User: What surface does this nanobody cover on its target, the small subunit of bacterial exodeoxyribonuclease VII?

Target: MKEKESLASKIRKLEKIVDKLGQNPEIEEALELYETGVKTATSIRKYLESAQTKIRVLTADGEKTVEADKLGRKE

Starting nanobody: EVQLVESGGGLVQAGDSLRLSCTASGRTLALVYLAWFRQAPGKEREFVSVIDLYGGTTDYADSVRGRFSISADSAKNTVYLQMNSLKPEDTAVYYCAVTRNPDYSLAIREDAYDHWGQGTQVTVSS

Co-folded model of the target and the binder:
């Protein structure tokens, strides 16, 4: 399958799911929304893991570049 | 619990247009994709079109791209499939289906859909 959905689109979808959960839907529908939200969050995490792997490969090929884990956080 | 009702099918001539409707009821809040599939006599069911009910993004099978248009009216919980320039090859039973799975890569796959309508017949004569 093609990876057509952008990270921004995935995040917007998660935001909308969270907004709907905050409107106190009936419990059965809330559980369905929660499940959909977990799947969306998992998709975002997998997208980010794929991007981190590409950065490590570029660094391992002997290029001196800023590591992905240091761009957003200090140790 | 979700129920889907298709309507708008019929017998038309090549070159004509038809508009199919799929109305959803019950627990619809977590539905992410609504798709149309079709099955011609003696053939496997095939993907036609899909809409992202959250973002409005659409996609189409190559055989219908440029002729068919999918849209949603969220106030009526209804999705439409506008079918223009119909050909005899478009003759099939058309089904709407929905999924709560947000994975776009699965949105064109029949096996990702867990709630289906009963179908509406479209017959295109030459």
């Amino acid at each position: 399958m093609k990876e057509k959905e952008s990270l921004a689109s995935k995040i917007r979808k998660l935001e909308k799911i969270v907004d709907k959960l905050g409107q106190n839907p009936e419990i059965e529908e809330a559980l369905e929304l929660y499940e959909t939200g977990v799947k969306t969050a998992t998709s975002i995490r997998k997208y980010l893991e794929s991007a981190q792997t590409k950065i490590r490969v570029l660094t391992a090929d002997g290029e001196k570049t800023v590591e992905a884990d240091k761009l957003g956080r200090k140790e | 619990e979700v129920q889907l009702v298709e309507s708008g099918g019929g017998l038309v001539q090549a070159g004509d247009s038809l508009r199919l409707s799929c109305t959803a009821s019950g627990r619809t809040l977590a539905l992410v994709y609504l798709a149309w599939f079709r099955q011609a006599p003696g053939k496997e069911r095939e993907f036609v079109s899909v809409i992202d009910l959250y973002g409005g993004t659409t996609d189409y099978a190559d055989s219908v791209r440029g002729r068919f248009s999918i849209s949603a009216d969220s106030a009526k919980n209804t999705v439409y499939l506008q079918m223009n320039s119909l050909k005899p090859e478009d003759t099939a039973v058309y089904y709407c289906a929905v999924t709560r799975n947000p994975d776009y890569s699965l949105a064109i796959r029949e096996d990702a859909y867990d709630h289906w309508g009963q179908g509406t017949q479209v017959t295109v004569s030459s």

Reply: It covers two helical stretches and the N-terminal loop. One stretch presents Lys13, Lys16 and Lys20 around Ile17, and the other has Glu28, Glu29 and Glu32 beside Leu33. Numbering is sequential along each chain, without an antibody scheme. All structures and binding effects here are computed, with no experimental test.

User: What do Ala30Met and Arg109Tyr do to the nanobody?

Reply: They bring a large predicted loss. Ala30 in CDR1 rests against target Glu32 and Leu33, while Arg109 in CDR3 has no lasting contact. Methionine may crowd the interface, but the mutant has no reliable placement and neither edit is isolated. The starting design remains the reference.

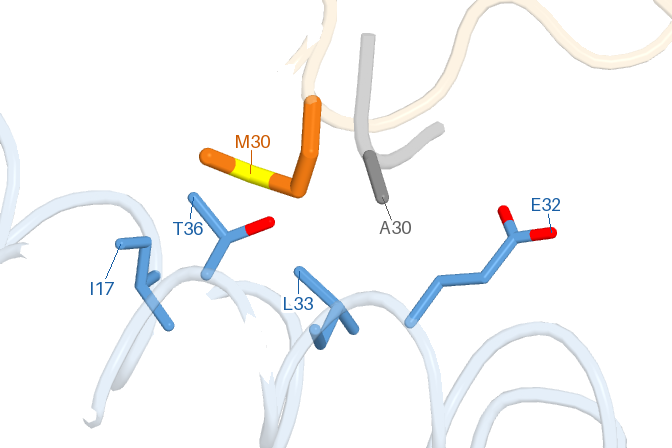
Ala30Met near target Glu32 and Leu33, with the old side chain gray, the new one orange and target residues blue. In every panel, a dashed line is a polar contact in that particular model; some don't hold up in repeat predictions, and the text doesn't count them.

User: What about Leu29Ala with Ser105Leu?

Reply: This mutant outperforms in silico and becomes the reference. In CDR1, Ala29 still touches target Glu29 and Leu33, but its backbone hydrogen bond moves from Glu29 to Lys20. In CDR3, Leu105 meets target Met1, where serine had no stable partner. A closer CDR1 fit or the new hydrophobic contact could be responsible.

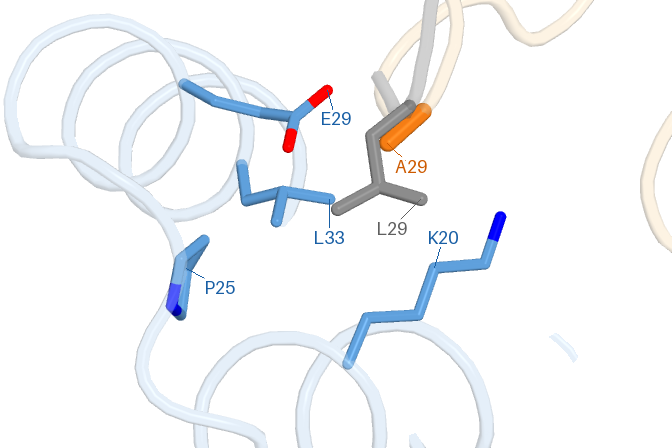
Leu29Ala beside target Lys20, Glu29 and Leu33.

User: And Tyr54Leu in CDR2?

Reply: It is predicted to strengthen binding and is carried forward. Leucine keeps tyrosine's packing against target Lys13, Lys16 and Ile17, giving up Lys20 and a backbone bond to Lys16. Binder Gly55 and Thr57 gain hydrogen bonds to Arg12 and Ser9, respectively, suggesting that the smaller side chain lets the loop settle.

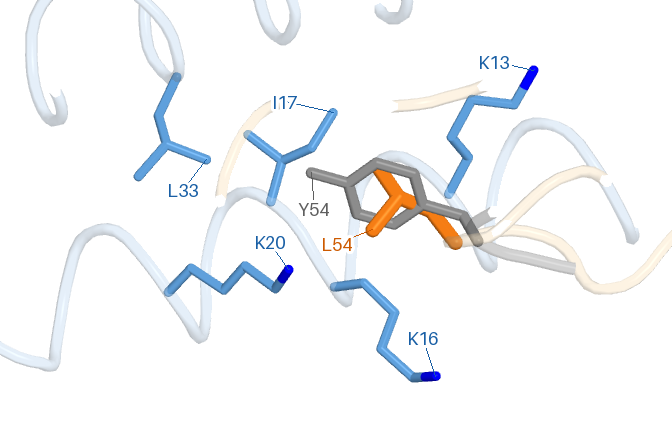
Tyr54Leu against target Lys13, Lys16 and Ile17.

User: How does Thr57Asp compare?

Reply: Predicted binding is essentially unchanged, so the reference stays. Aspartate keeps the hydrogen bond to target Ser9 and adds salt bridges to Lys2 and Arg12, while binder Pro102 loses its backbone bond to Lys13. Exposed charge pairs may barely repay the cost of shedding water.

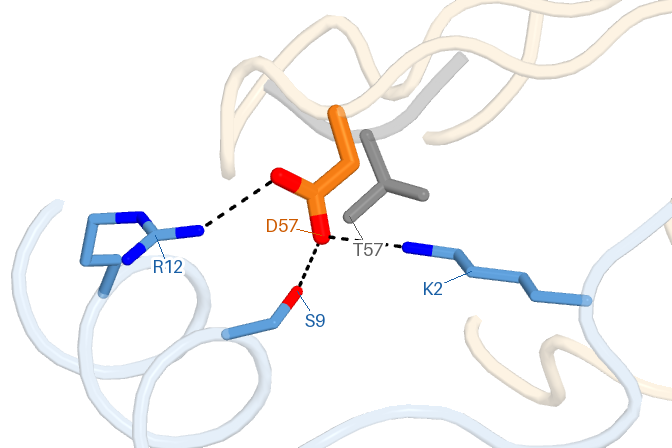
Thr57Asp among target Lys2, Ser9 and Arg12.

User: What if Ala29Ser accompanies Thr57Asp?

Reply: The mutant performs about equally in silico and is not kept. Ser29 hydrogen-bonds to target Glu29 but leaves Leu33, perhaps an even exchange of nonpolar for polar contact. Asp57 again engages Ser9 and Arg12.

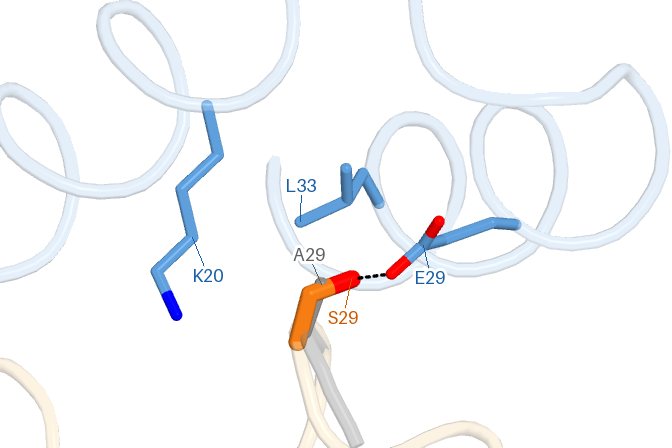
Ala29Ser near target Lys20, Glu29 and Leu33.

User: Next, Asp52Asn with Leu54Pro?

Reply: The modelled interaction gets much weaker, with no dependable pose. In the reference, CDR2's Asp52 forms a salt bridge with target Lys13, and Leu54 covers Lys13, Lys16 and Ile17. Asparagine removes the charge and proline constrains the backbone, so either could hurt.

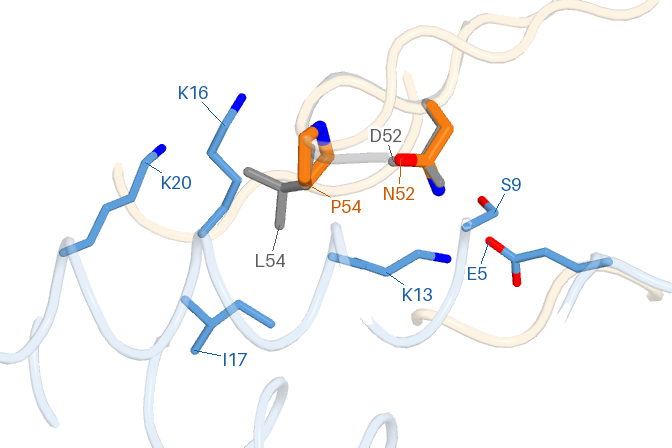
Asp52Asn and Leu54Pro laid onto the earlier pose, near target Lys13, Lys16 and Ile17.

User: How do Arg27His and Gly55Gln fare?

Reply: Together they are predicted to diminish binding sharply. His27 in CDR1 still lies against target Glu28, Glu29 and Glu32, but a hydrogen bond replaces arginine's salt bridge to Glu32. Gln55 bonds to Ser9, where glycine's backbone held Arg12. Mostly neutral histidine probably suits the acidic patch less well, though glutamine may also contribute.

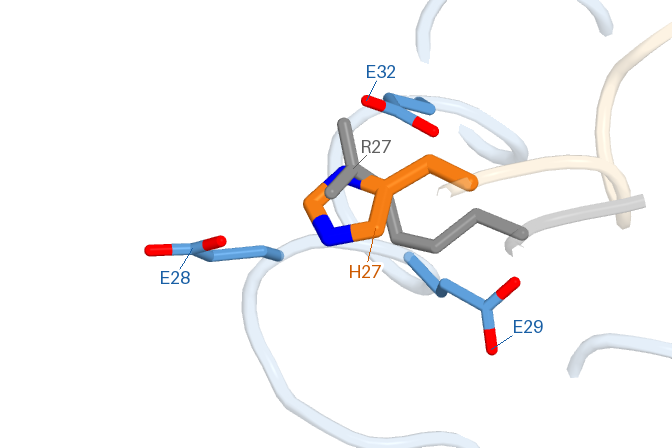
Arg27His facing target Glu28, Glu29 and Glu32.

User: And Ala29Ile with Tyr33Ser?

Reply: This pair underperforms badly in silico, and its position on the target is uncertain. Branched isoleucine may fit poorly where alanine meets target Glu29 and Leu33. Serine is probably too short to reproduce the hydrogen bond from CDR1's Tyr33 to Lys13. Their effects cannot be separated.

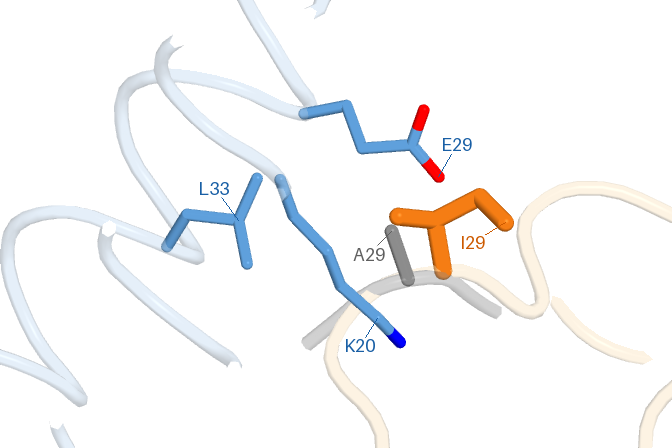
Ala29Ile laid onto the earlier pose, by target Lys20, Glu29 and Leu33.

User: What does Asp52Asn do alone?

Reply: It causes a large predicted loss by itself, leaving no trustworthy pose. Asparagine has nearly aspartate's shape but no charge, so the salt bridge to target Lys13 appears to matter more than any repulsion from nearby Glu5.

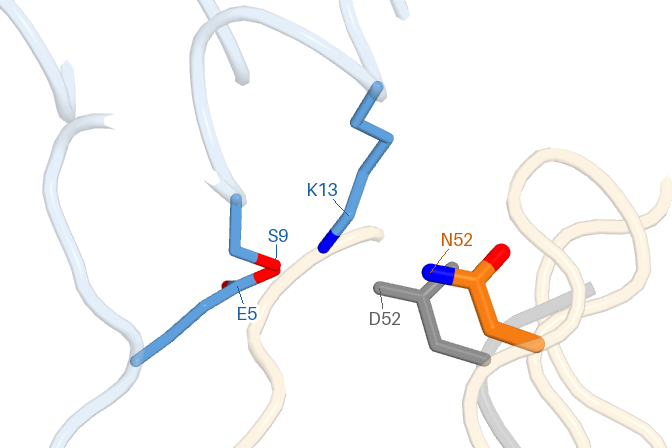
Asp52Asn near target Glu5 and Lys13.

User: What about Tyr33Glu?

Reply: Binding is predicted to weaken greatly, and the mutant has no convincing placement. Glutamate could in principle pair with target Lys13, tyrosine's hydrogen-bond partner. However, it lacks the ring's bulk and reach, and adds negative charge near binder Asp52 and target Glu5, which may explain the result.

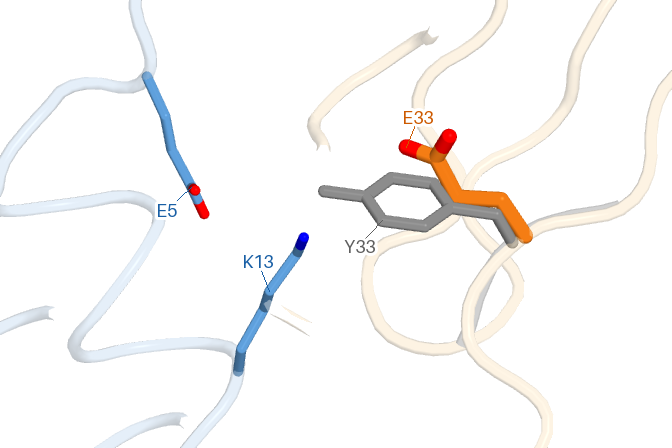
Tyr33Glu near target Glu5 and Lys13.

User: And Ala29Ser with Pro102Ala?

Reply: The predicted loss is large. Ser29 again leaves target Leu33. In CDR3, Ala102 keeps the backbone bond to Lys13 but trades proline's contacts with Thr36 and Lys39 for Thr40, and binder Arg100 loses its bond to Thr36. Since Ser29 is tolerated alongside Asp57, losing the rigid proline is the likelier cause.

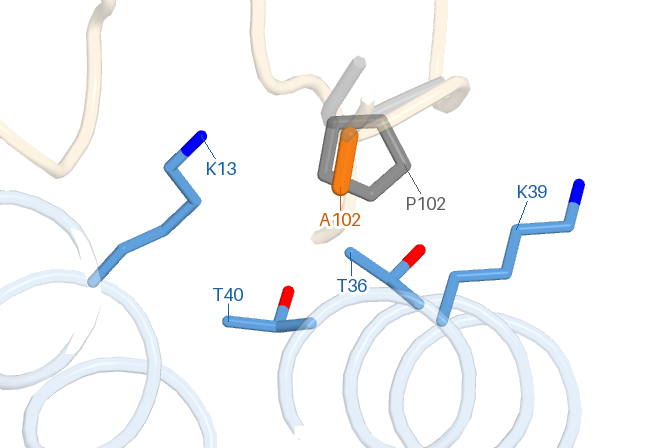
Pro102Ala near target Lys13, Thr36, Lys39 and Thr40.

User: How does Leu54Ile compare?

Reply: It underperforms in silico. Isoleucine touches the same target residues and adds a backbone bond to Lys16, but binder Gly55 and Thr57 lose their bonds to Arg12 and Ser9. Those are also absent with tyrosine, suggesting that leucine's shape positions CDR2 better.

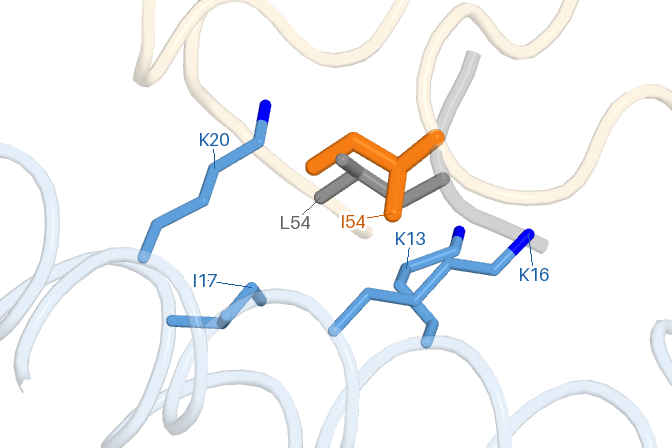
Leu54Ile against target Lys13, Lys16 and Ile17.

User: What happens with Pro102Gly and Tyr104Ala?

Reply: The modelled interaction becomes far weaker. Gly102 keeps none of proline's contacts, and Ala104 only grazes target Met1, whereas tyrosine lay against Glu3 and Glu5. CDR1 also loses packing on the acidic patch. A more flexible, less bulky CDR3 may let the whole nanobody shift.

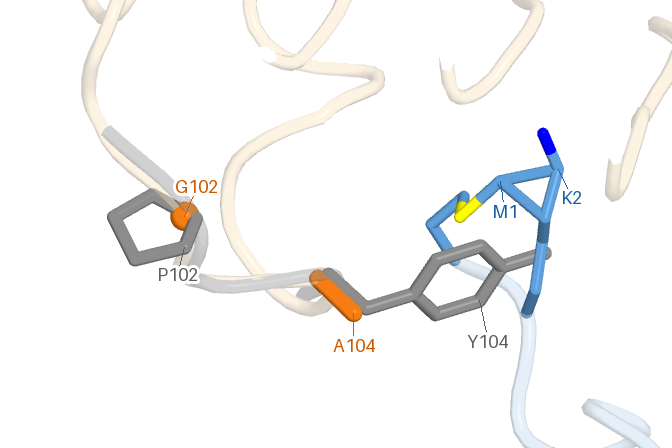
Pro102Gly and Tyr104Ala near target Met1 and Lys2, with the old binder laid onto the new pose.

User: And Gly55Ala with Tyr104Trp?

Reply: They are predicted to boost binding, making this mutant the reference. Ala55 retains the backbone bond to target Arg12 and adds packing against Ser9. Trp104 stays on Glu5 but leaves Glu3. The added methyl may fill a small gap, or the broader ring may sit better, and neither is tested alone.

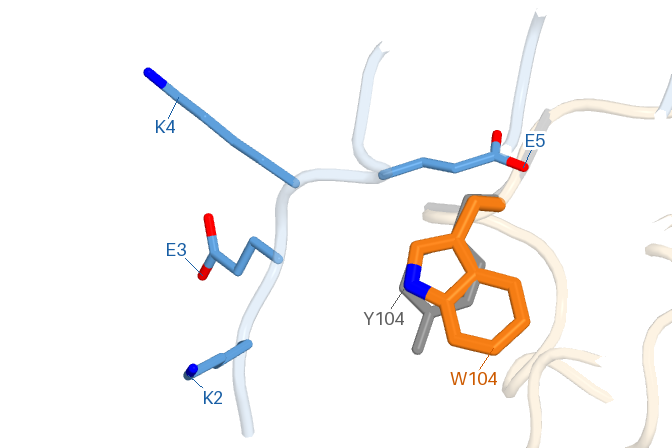
Tyr104Trp beside target Glu3 and Glu5.

User: What does Ala30Thr do?

Reply: It gives a predicted loss. Threonine keeps alanine's packing on target Glu32 and Leu33, reaches Glu29 and hydrogen-bonds to Glu32. Yet binder Thr28 and Ala29 lose their backbone bonds to Glu29, so the extra bulk seems to displace CDR1.

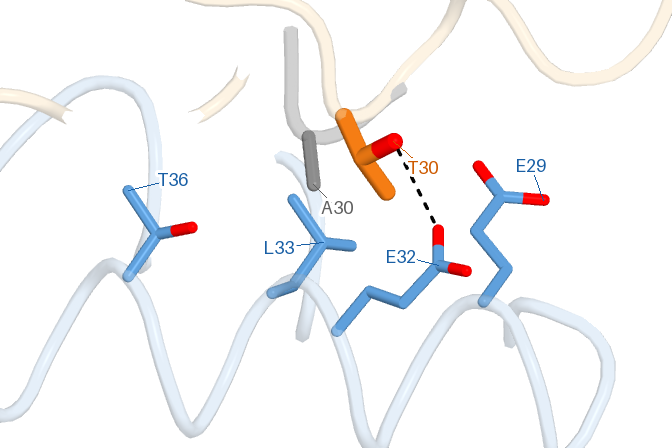
Ala30Thr against target Glu29, Glu32 and Leu33.

User: How about Tyr33Gly with Thr57Arg?

Reply: The mutant underperforms by a wide margin in silico. Gly33 loses the hydrogen bond to target Lys13, and Arg57 rests against Glu5 instead of bonding to Ser9. Every tested replacement of Tyr33 accompanies a large loss, which points to the missing tyrosine, although arginine may share the blame.

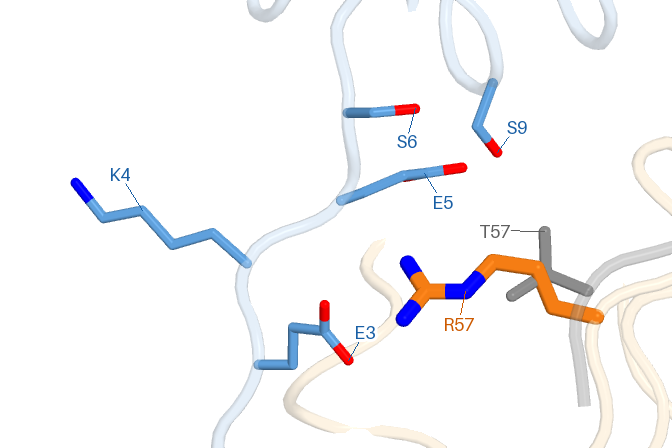
Thr57Arg near target Glu5 and Ser9.

User: And Gly26Ser?

Reply: It is predicted to weaken binding severely. Gly26 only brushes target Glu29, and serine makes no lasting contact, but neighboring Arg27 loses its packing on Glu28 and Glu32 and its salt bridge to Glu32. Glycine may permit a backbone turn that aims the arginine.

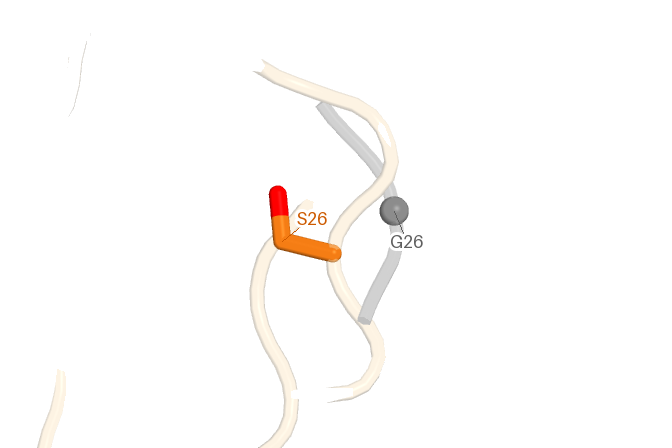
Gly26Ser, with no target residue close enough to be drawn.

User: Which design comes out best?

Reply: The one carrying Leu29Ala, Tyr54Leu, Gly55Ala, Tyr104Trp and Ser105Leu. It far outperforms the start in silico, with a confidently modelled interface.

Final nanobody: EVQLVESGGGLVQAGDSLRLSCTASGRTAALVYLAWFRQAPGKEREFVSVIDLLAGTTDYADSVRGRFSISADSAKNTVYLQMNSLKPEDTAVYYCAVTRNPDWLLAIREDAYDHWGQGTQVTVSS

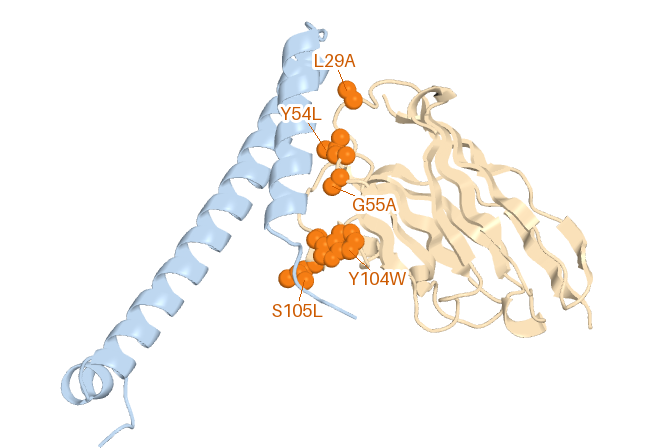
The final complex, with the target pale blue, the binder pale orange and side chains that differ from the start as orange spheres.

User: So what does this target want from a binder?

Reply: The predictions favor negatively charged Asp52 and aromatic Tyr33 at target Lys13, and positively charged Arg27 at the glutamate patch, supported by Gly26. They favor small residues at binder positions 29 and 30 beside target Leu33, leucine at 54 against Ile17, and proline at 102 against Thr36 and Lys39. Alanine at 55 and tryptophan at 104 are supported as a pair, while position 57 accepts threonine or aspartate beside target Ser9.

They argue against neutralizing Asp52, replacing Tyr33 or Gly26, enlarging Ala30 and loosening CDR3. An extra salt bridge or hydrogen bond brings no assured predicted gain, especially when neighboring residues lose their hold.